# Reworking an antibody Fv against a DUF6881 domain-containing protein

The target is a bacterial DUF6881 domain-containing protein.

Target sequence: MSQARSYLRVEWVHDFATEPVMLYSELDDEMWELRKVEVFRNGTAGCADQNGRTGDTKLSKEPLPSIEEIGADPQFKPVEIGADEFEKIWTQYAS

Starting antibody Fv, numbered sequentially along each chain (VH and VL): VH: QVQLKESGPGLVAPSQSLSITCTVSGFHLMLSPISWIRQPPGKGLEWLGVIWSGGSTFYNSAFLSRLSISKDNSKSQVFLKMNSLQTDDTAIYYCVRLTEGGLLVWGAGTTVTVSS VL: DVLMTQTPLSLPVSLGDQASISCRSSQSLLNSQGNNLLEWYLQKPGQSPQLLIYKASNRASGVPDRFSGSGSGTDFTLKINRVEAEDLGLYYCFQSVSLPMTFGGGTKLEIK

Predicted structure:
Amino acid sequence: MSQARSYLRVEWVHDFATEPVMLYSELDDEMWELRKVEVFRNGTAGCADQNGRTGDTKLSKEPLPSIEEIGADPQFKPVEIGADEFEKIWTQYAS
Amino acid sequence: QVQLKESGPGLVAPSQSLSITCTVSGFHLMLSPISWIRQPPGKGLEWLGVIWSGGSTFYNSAFLSRLSISKDNSKSQVFLKMNSLQTDDTAIYYCVRLTEGGLLVWGAGTTVTVSS
Amino acid sequence: DVLMTQTPLSLPVSLGDQASISCRSSQSLLNSQGNNLLEWYLQKPGQSPQLLIYKASNRASGVPDRFSGSGSGTDFTLKINRVEAEDLGLYYCFQSVSLPMTFGGGTKLEIK
Repeated sequence: MSQARSYLRVEWVHDFATEPVMLYSELDDEMWELRKVEVFRNGTAGCADQNGRTGDTKLSKEPLPSIEEIGADPQFKPVEIGADEFEKIWTQYAS
Repeated sequence: QVQLKESGPGLVAPSQSLSITCTVSGFHLMLSPISWIRQPPGKGLEWLGVIWSGGSTFYNSAFLSRLSISKDNSKSQVFLKMNSLQTDDTAIYYCVRLTEGGLLVWGAGTTVTVSS
Repeated sequence: DVLMTQTPLSLPVSLGDQASISCRSSQSLLNSQGNNLLEWYLQKPGQSPQLLIYKASNRASGVPDRFSGSGSGTDFTLKINRVEAEDLGLYYCFQSVSLPMTFGGGTKLEIK
């Protein structure tokens, strides 16, 4: 059977032009990023998976913190999302 | 409690390389950009560069060929490397947590003296 | 690069005076969200800089209300309504709207 996957959307509240405002992660059962989309304030995005990346976006070289740990800082608004929401965003920006 | 602490070599000979380690606590380095800033004796603040939460970097062009910033999120450490030091690179070096409210939390700084 | 020009370079005062420091930028500091990404820092002798004002006019936590920031676009002012001994030191403006981020040259607030 396939390993369980989870999906995370993180809104990041800031005024930087160069940090993403929305981050989407596909995670394995140990919280390693398998795919990632970073959306910037001007509507551009960076994408990454095991095969390559666009822009400066990179898969994490370590497991992500838990959703509770991420949300402990009020700049971040993490939400667990479904695969359909992630796939929509991936298809939109990774093609 | 958010804290940043710089640890550097103190004294460095001209033409050698500088390495400074910034150890952070009270926040996840994966979630925070870090800037490096220096202050030469009796002079103003100079912004050196930033490492963004995802690990990408931007360097002040005055230092681009000599400067490298990297990090190890699992060790909560950010690293500054500067090559080809000269005496005018003598300064206090700071690592600083960058937030939406600005350069919010500064390390205490570490003094680096470049002298033969 | 965005050039940040502070005036005056040295500002001698008596305790209780009002002090005013100007920062001018070579480009607008207004971002697409309508915020001026201009900050003011105080460096007291022997200490690291500390944030006073962010987004041109917002006081950072714990900063006394005698500090106020104003201005927009390219012209910014920090005012200290009634200078106290603890306010003496070096003041810097800083912009984070464009890379590289840049500081002003500094203003030394000192006793006459």

Every structure here is a computed model, and whether each change strengthens, weakens or preserves binding was likewise judged by computation, not measured.

## 1. T99I in VH

The first swap is T99I, in CDR-H3 of VH. It trades a small polar side chain for a greasier, branched one. The starting design has no reliably modelled placement on the target, so what Thr99 touches cannot be said.

The mutant is predicted to bind about as well as the template, which stays unchanged. Its placement is just as uncertain, so the contacts offer no explanation.

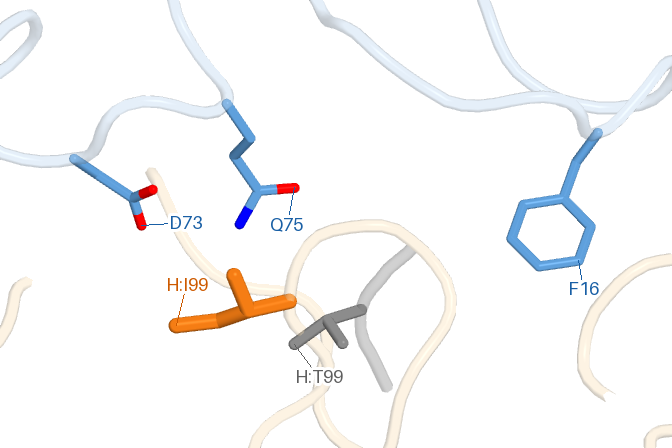
Close-up of VH T99I, with the old side chain in gray, the new one in orange and target residues Phe16, Asp73 and Gln75 in blue. In every panel, a dashed line is a polar contact in that particular model; the text goes by what most predictions agree on, which may be fewer bonds.

## 2. H28F + P33N in VH

Two swaps in CDR-H1 arrive together: H28F puts an aromatic ring in place of histidine, and P33N replaces a rigid proline with a polar asparagine. The contacts of the old residues are again unknown.

Together they are predicted to be advantageous, and both enter the template. The model now settles into a dependable placement. Phe28 lies against target Glu69, while Asn33 only grazes target Trp12 and Gln75. Phe28 makes the fuller contact, but this mutant cannot show which swap matters more.

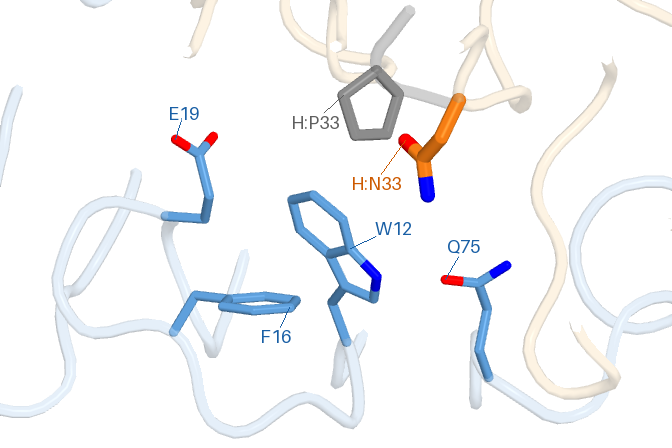
Close-up of VH P33N, with target residues Trp12, Phe16, Glu19 and Gln75.

## 3. S53T in VH

S53T, in CDR-H2, adds one methyl group and keeps the hydroxyl. In the template, Ser53 has a glancing contact with target Phe76.

This mutant is expected to be a stronger binder, so Thr53 is carried forward. Thr53 still meets Phe76 lightly and now reaches target Trp12 as well. The extra methyl probably suits these two aromatic neighbors, though both contacts remain slight.

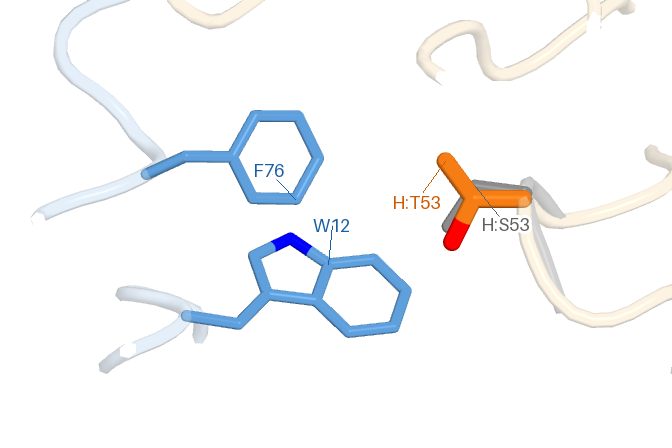
Close-up of VH S53T beside target residues Trp12 and Phe76.

## 4. E100S in VH

E100S removes a negative charge from CDR-H3. Glu100 sits near target Asp73, which is also negative, so on paper the swap relieves a repulsion.

It is nonetheless predicted to be severely damaging, and the template keeps Glu100. Ser100 does gain a hydrogen bond to target Asp15, but the whole binder shifts. VH Trp52 leaves target Trp12, VH Ser56 loses its hydrogen bond to target Glu19, and VH Leu31 trades target Pro65 for Phe76. VH Asp72 also ends up near target Glu62, a new pairing of like charges. The likely lesson is that easing one repulsion does not make up for contacts disturbed elsewhere.

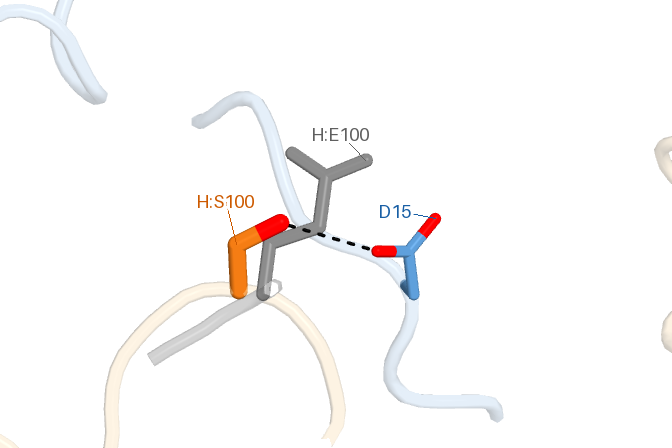
Close-up of VH E100S, with the old binder laid onto the new pose, near target Asp15.

## 5. T99I in VH, on the new template

T99I returns, now in a template with a clear placement. Thr99 can be seen making light contact with target Asp73 and Gln75.

Once more the swap is predicted to be tolerated, with no real change in binding, and Thr99 stays. Ile99 touches the same two residues just as lightly. A side chain with so little contact probably has little influence, whether polar or greasy.

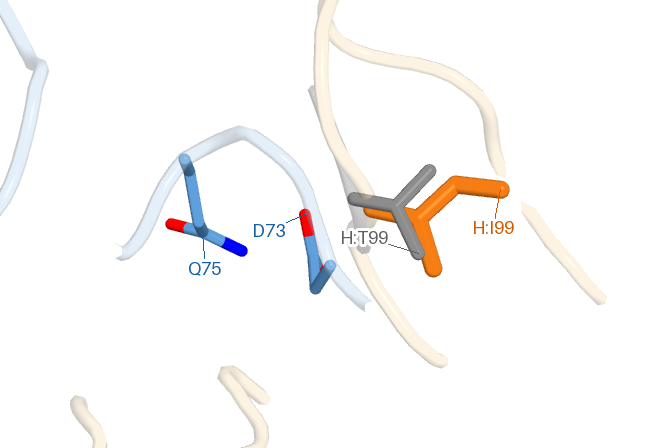
Close-up of VH T99I beside target residues Asp73 and Gln75.

## 6. N33L in VH + L99Y in VL

This mutant pairs N33L in CDR-H1 with L99Y in CDR-L3. VH Asn33 brushes target Trp12 and Gln75, while VL Leu99 rests against target Phe16.

A large loss of binding is predicted, and neither swap is kept. The model no longer has a trustworthy placement, so no new contacts can be described. Both new side chains are bulkier than the ones they replace, which may be hard to fit, but the pair cannot be untangled.

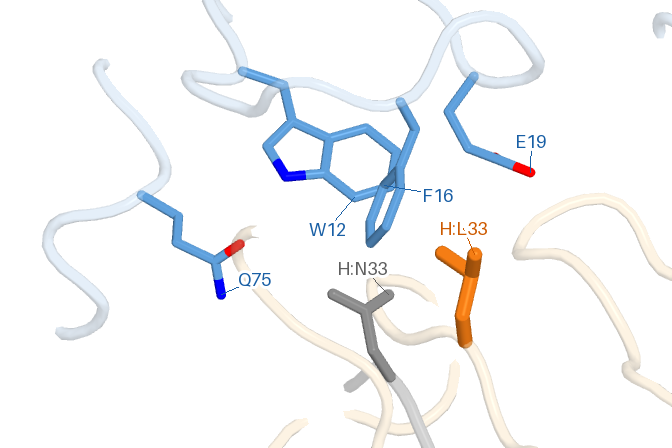
Close-up of VH N33L, with target residues Trp12, Phe16, Glu19 and Gln75.

## 7. N31L in VL

N31L, in CDR-L1, exchanges a polar amide for a hydrocarbon side chain. Asn31 lies at the edge of target Asp15, in light contact.

The swap is expected to hurt badly, so Asn31 remains. The mutant's placement is unreliable and shows no replacement contact. Leucine cannot hydrogen-bond through its side chain, which plausibly makes it a poor neighbor for a charged aspartate.

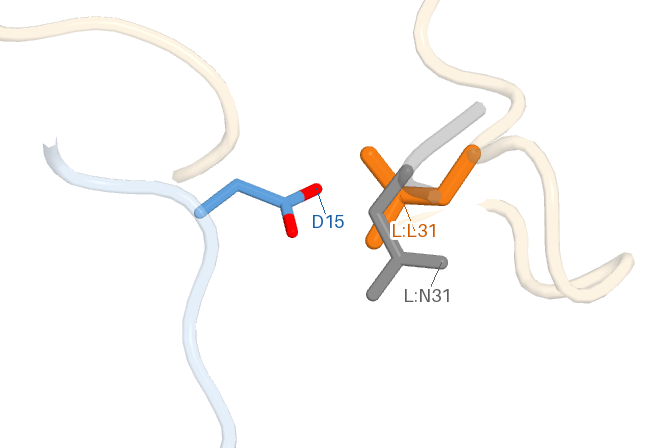
Close-up of VL N31L, with the variant laid onto the earlier design's pose, near target Asp15.

## 8. T53K in VH

T53K tests a long, positively charged side chain in CDR-H2, where Thr53 lightly touches target Trp12 and Phe76.

Binding is predicted to be strongly impaired, and Thr53 holds its place. No dependable placement survives to show where Lys53 goes. A likely reason is that a long charged chain is a poor replacement for a compact one beside two aromatic residues.

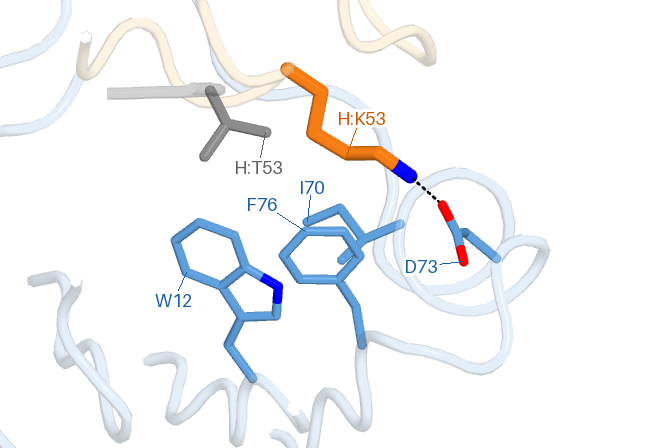
Close-up of VH T53K, with target residues Trp12, Ile70, Asp73 and Phe76.

## 9. N33D in VH

N33D keeps nearly the same size and shape in CDR-H1 but adds a negative charge. Asn33 still makes only slight contact with target Trp12 and Gln75.

The mutant is expected to be a far weaker binder, and the template does not change. Its placement is lost too. Because the two side chains are so alike in size, the added charge is the natural suspect: neither Trp12 nor Gln75 carries a positive charge to balance it.

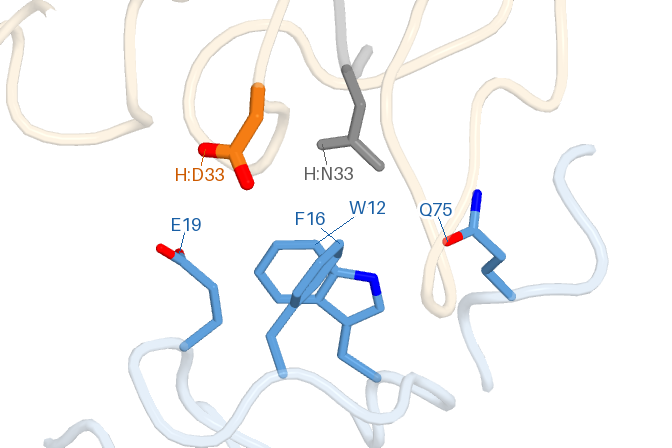
Close-up of VH N33D, with target residues Trp12, Phe16, Glu19 and Gln75.

## 10. F28L + T99Y in VH

F28L shrinks an aromatic side chain in CDR-H1, while T99Y enlarges a small one in CDR-H3. Phe28 lies against target Pro65 and Glu69; Thr99 touches target Asp73 and Gln75 lightly.

The pair is predicted to be highly damaging, and both swaps are dropped. Leu28 keeps Pro65 but loses Glu69, and Tyr99 presses more fully on Gln75. The binder also shifts, costing VH Trp52 its contact with target Trp12 and VH Ser56 its hydrogen bond to target Glu19. The smaller side chain at 28, the larger one at 99, or both could be responsible.

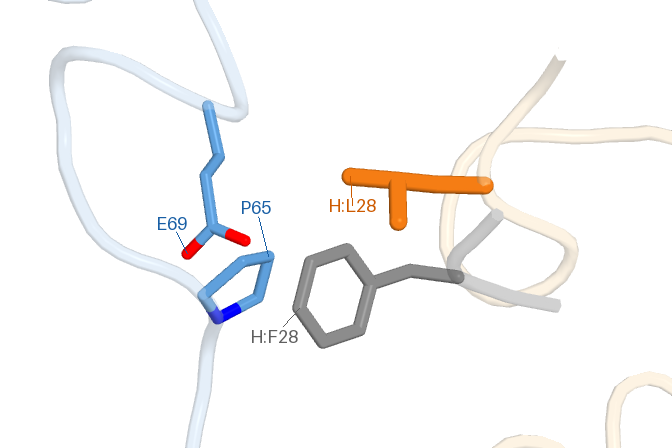
Close-up of VH F28L beside target residues Pro65 and Glu69.

## 11. W52I in VH

W52I removes a large aromatic side chain from CDR-H2. Trp52 covers target Trp12, Phe16 and Glu19, and also hydrogen-bonds to Glu19.

A steep loss is predicted, so Trp52 stays. Ile52 still reaches Phe16 and Glu19, but the Trp12 contact and the hydrogen bond are gone. Isoleucine is smaller and has no polar side-chain group, which probably explains much of the difference.

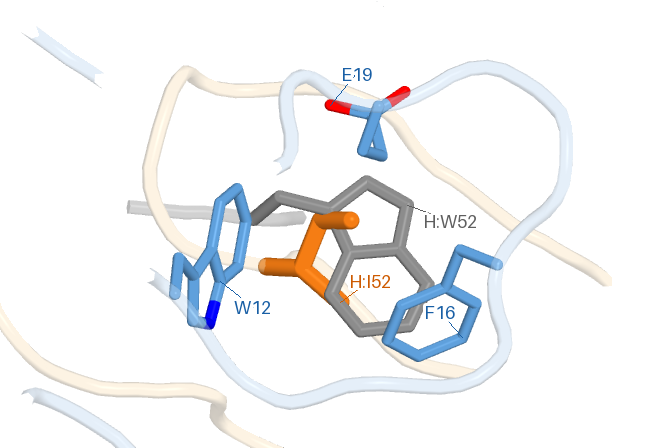
Close-up of VH W52I, with target residues Trp12, Phe16 and Glu19.

## 12. N33P in VH

N33P returns CDR-H1 to the proline of the starting design, now alongside Phe28 and Thr53. Asn33 has only its light contacts with target Trp12 and Gln75.

This swap is predicted to improve binding, and Pro33 joins the template. It nestles against target Trp12, Phe16 and Glu19. The binder shifts here too: VH Trp52 exchanges Trp12 for target Thr18, VH Leu31 moves from Pro65 to Phe76, and the hydrogen bond from VH Ser56 to Glu19 gives way to one from the backbone of VH Thr53. Proline's compact, uncharged ring seems to suit this spot.

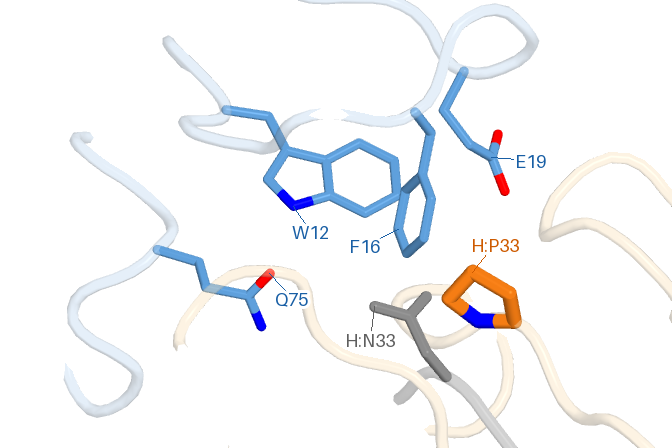
Close-up of VH N33P, with target residues Trp12, Phe16, Glu19 and Gln75.

## 13. L104M in VH

L104M exchanges one hydrophobic side chain for another, more flexible one, late in CDR-H3. Leu104 has no lasting contact with the target.

Predicted binding is essentially unchanged, and Leu104 is retained. Met104 makes no lasting contact either, which fits the flat result.

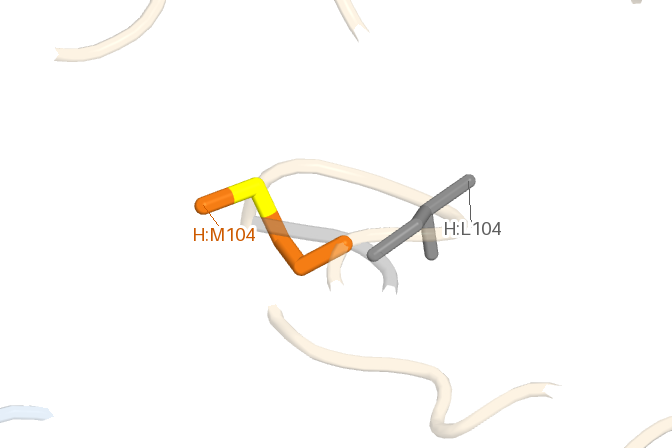
Close-up of VH L104M, where no target residue is near enough to be drawn.

## 14. K55R in VL

K55R, in CDR-L2, replaces one positive side chain with another. Lys55 forms a salt bridge with target Asp15.

A gain is predicted, and Arg55 is carried forward. The salt bridge remains, and Asp15 picks up two more partners: a hydrogen bond from VL Asn31 and a backbone-to-backbone one with VH Glu100. Arginine can form more hydrogen bonds than lysine, which may help it hold this acidic residue, though how that leads to the other new contacts is unclear.

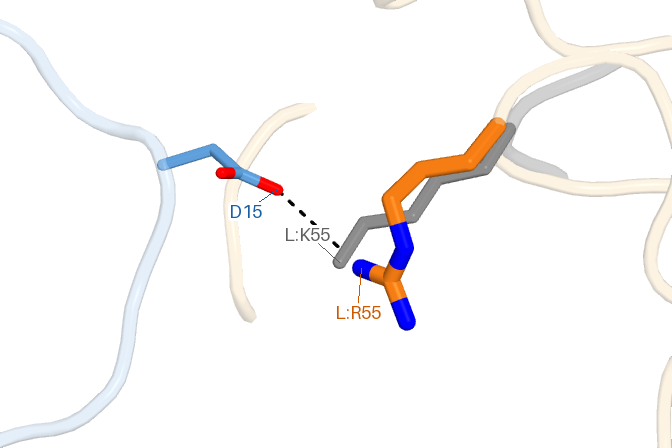
Close-up of VL K55R beside target Asp15.

## 15. M30W in VH + S32W in VL

Two tryptophans come in together, M30W in CDR-H1 and S32W in CDR-L1. VH Met30 lies across target Glu62, Leu64 and Pro65; VL Ser32 just reaches target Arg41.

The double mutant is expected to be a much weaker binder, and both originals stay. Its placement is no longer reliable. Crowding from the added bulk is a reasonable guess, but either swap could be the cause.

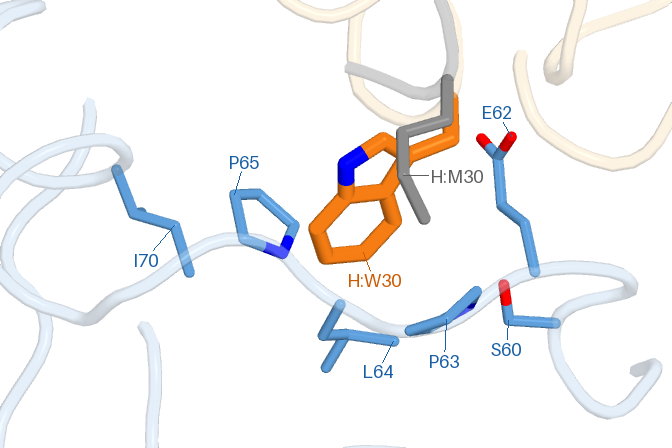
Close-up of VH M30W, with target residues Ser60, Glu62, Pro63, Leu64, Pro65 and Ile70.

## 16. L31Y + L98F in VH

Both swaps turn a leucine into an aromatic residue, L31Y in CDR-H1 and L98F in CDR-H3. Leu31 sits on target Phe76, and Leu98 on target Phe16.

Together they are predicted to impair binding greatly, so both leucines remain. Locally, little seems wrong: Tyr31 touches Pro65, Ile70 and Phe76, and Phe98 keeps Phe16. The losses lie elsewhere, in the backbone hydrogen bonds from VH Glu100 to target Asp15 and Gln75 and the one from VL Asn31 to Asp15. Larger rings may disturb that network, but the swaps were not separated.

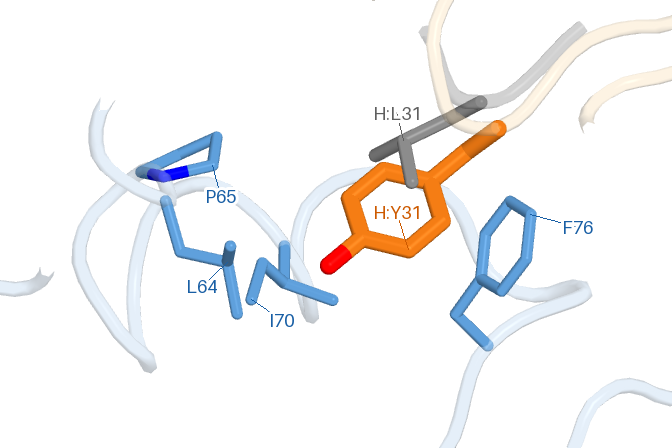
Close-up of VH L31Y, with target residues Leu64, Pro65, Ile70 and Phe76.

## 17. L37I in VL

L37I, in CDR-L1, changes only the branching of a hydrophobic side chain. Leu37 rests against target Asp15.

Even so, the swap is predicted to be very damaging, and Leu37 is kept. Ile37 still meets Asp15, but VL Asn31 and Asn35 both lose their hydrogen bonds to that residue. The changed shape may disturb its neighbors in the loop.

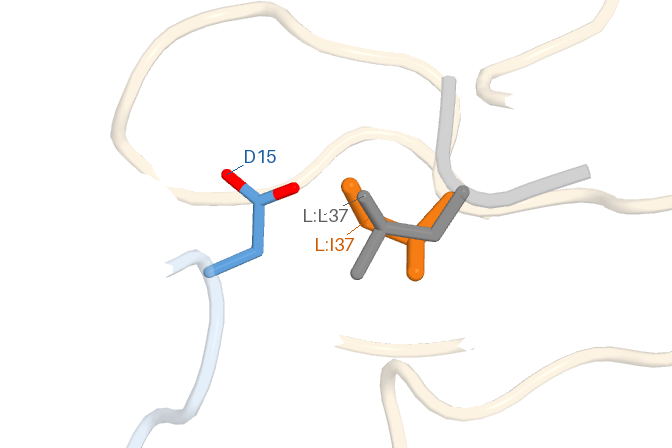
Close-up of VL L37I beside target Asp15.

## The best design

The best design overall is the K55R mutant from trial 14. It differs from the start by H28F and S53T in VH and K55R in VL, with VH position 33 back to proline. It is predicted to bind far better than the starting design.

Final design: VH: QVQLKESGPGLVAPSQSLSITCTVSGFFLMLSPISWIRQPPGKGLEWLGVIWTGGSTFYNSAFLSRLSISKDNSKSQVFLKMNSLQTDDTAIYYCVRLTEGGLLVWGAGTTVTVSS VL: DVLMTQTPLSLPVSLGDQASISCRSSQSLLNSQGNNLLEWYLQKPGQSPQLLIYRASNRASGVPDRFSGSGSGTDFTLKINRVEAEDLGLYYCFQSVSLPMTFGGGTKLEIK

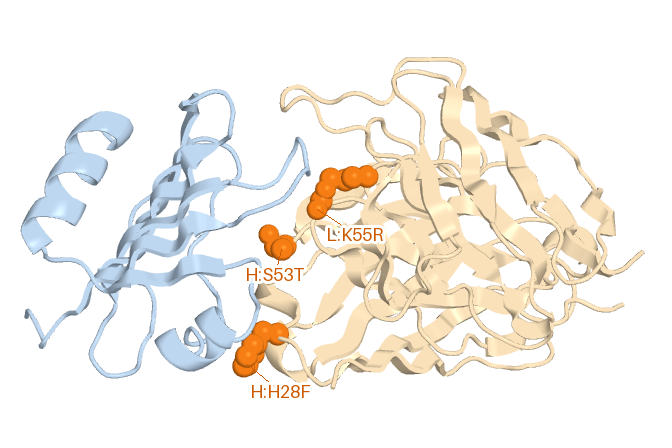
The whole final complex, with the target in pale blue, the binder in pale orange and the side chains that differ from the start as orange spheres.

## What this target wants from a binder

The predictions favor a compact, mostly uncharged VH surface against target Trp12, Phe16, Thr18 and Glu19. Trp52 should stay large and aromatic. Position 33 favors proline over asparagine and disfavors aspartate; leucine failed there only as part of a pair. Position 53 favors threonine over serine, and lysine is best avoided.

Around target Glu62, Leu64, Pro65, Glu69 and Phe76, the model relies on Phe28, Met30 and Leu31 of VH. Paired changes at all three did poorly, which supports keeping them without proving that each is essential.

Target Asp15 wants positive charge and hydrogen-bonding partners. In VL, Arg55 is favored over lysine, Asn31 should remain polar, and Leu37 is sensitive even to a subtle change of shape. VL Asn35 also hydrogen-bonds to Asp15, while VH Arg97 forms a salt bridge with target Asp73, though neither was varied. VH Glu100 is worth keeping despite its charge, since its backbone bonds to Asp15 and Gln75.

VH positions 99 and 104 tolerate modest hydrophobic swaps but offer little predicted gain. The broader caution is to look beyond the altered residue: several swaps kept or gained a local contact while the predicted interface suffered elsewhere.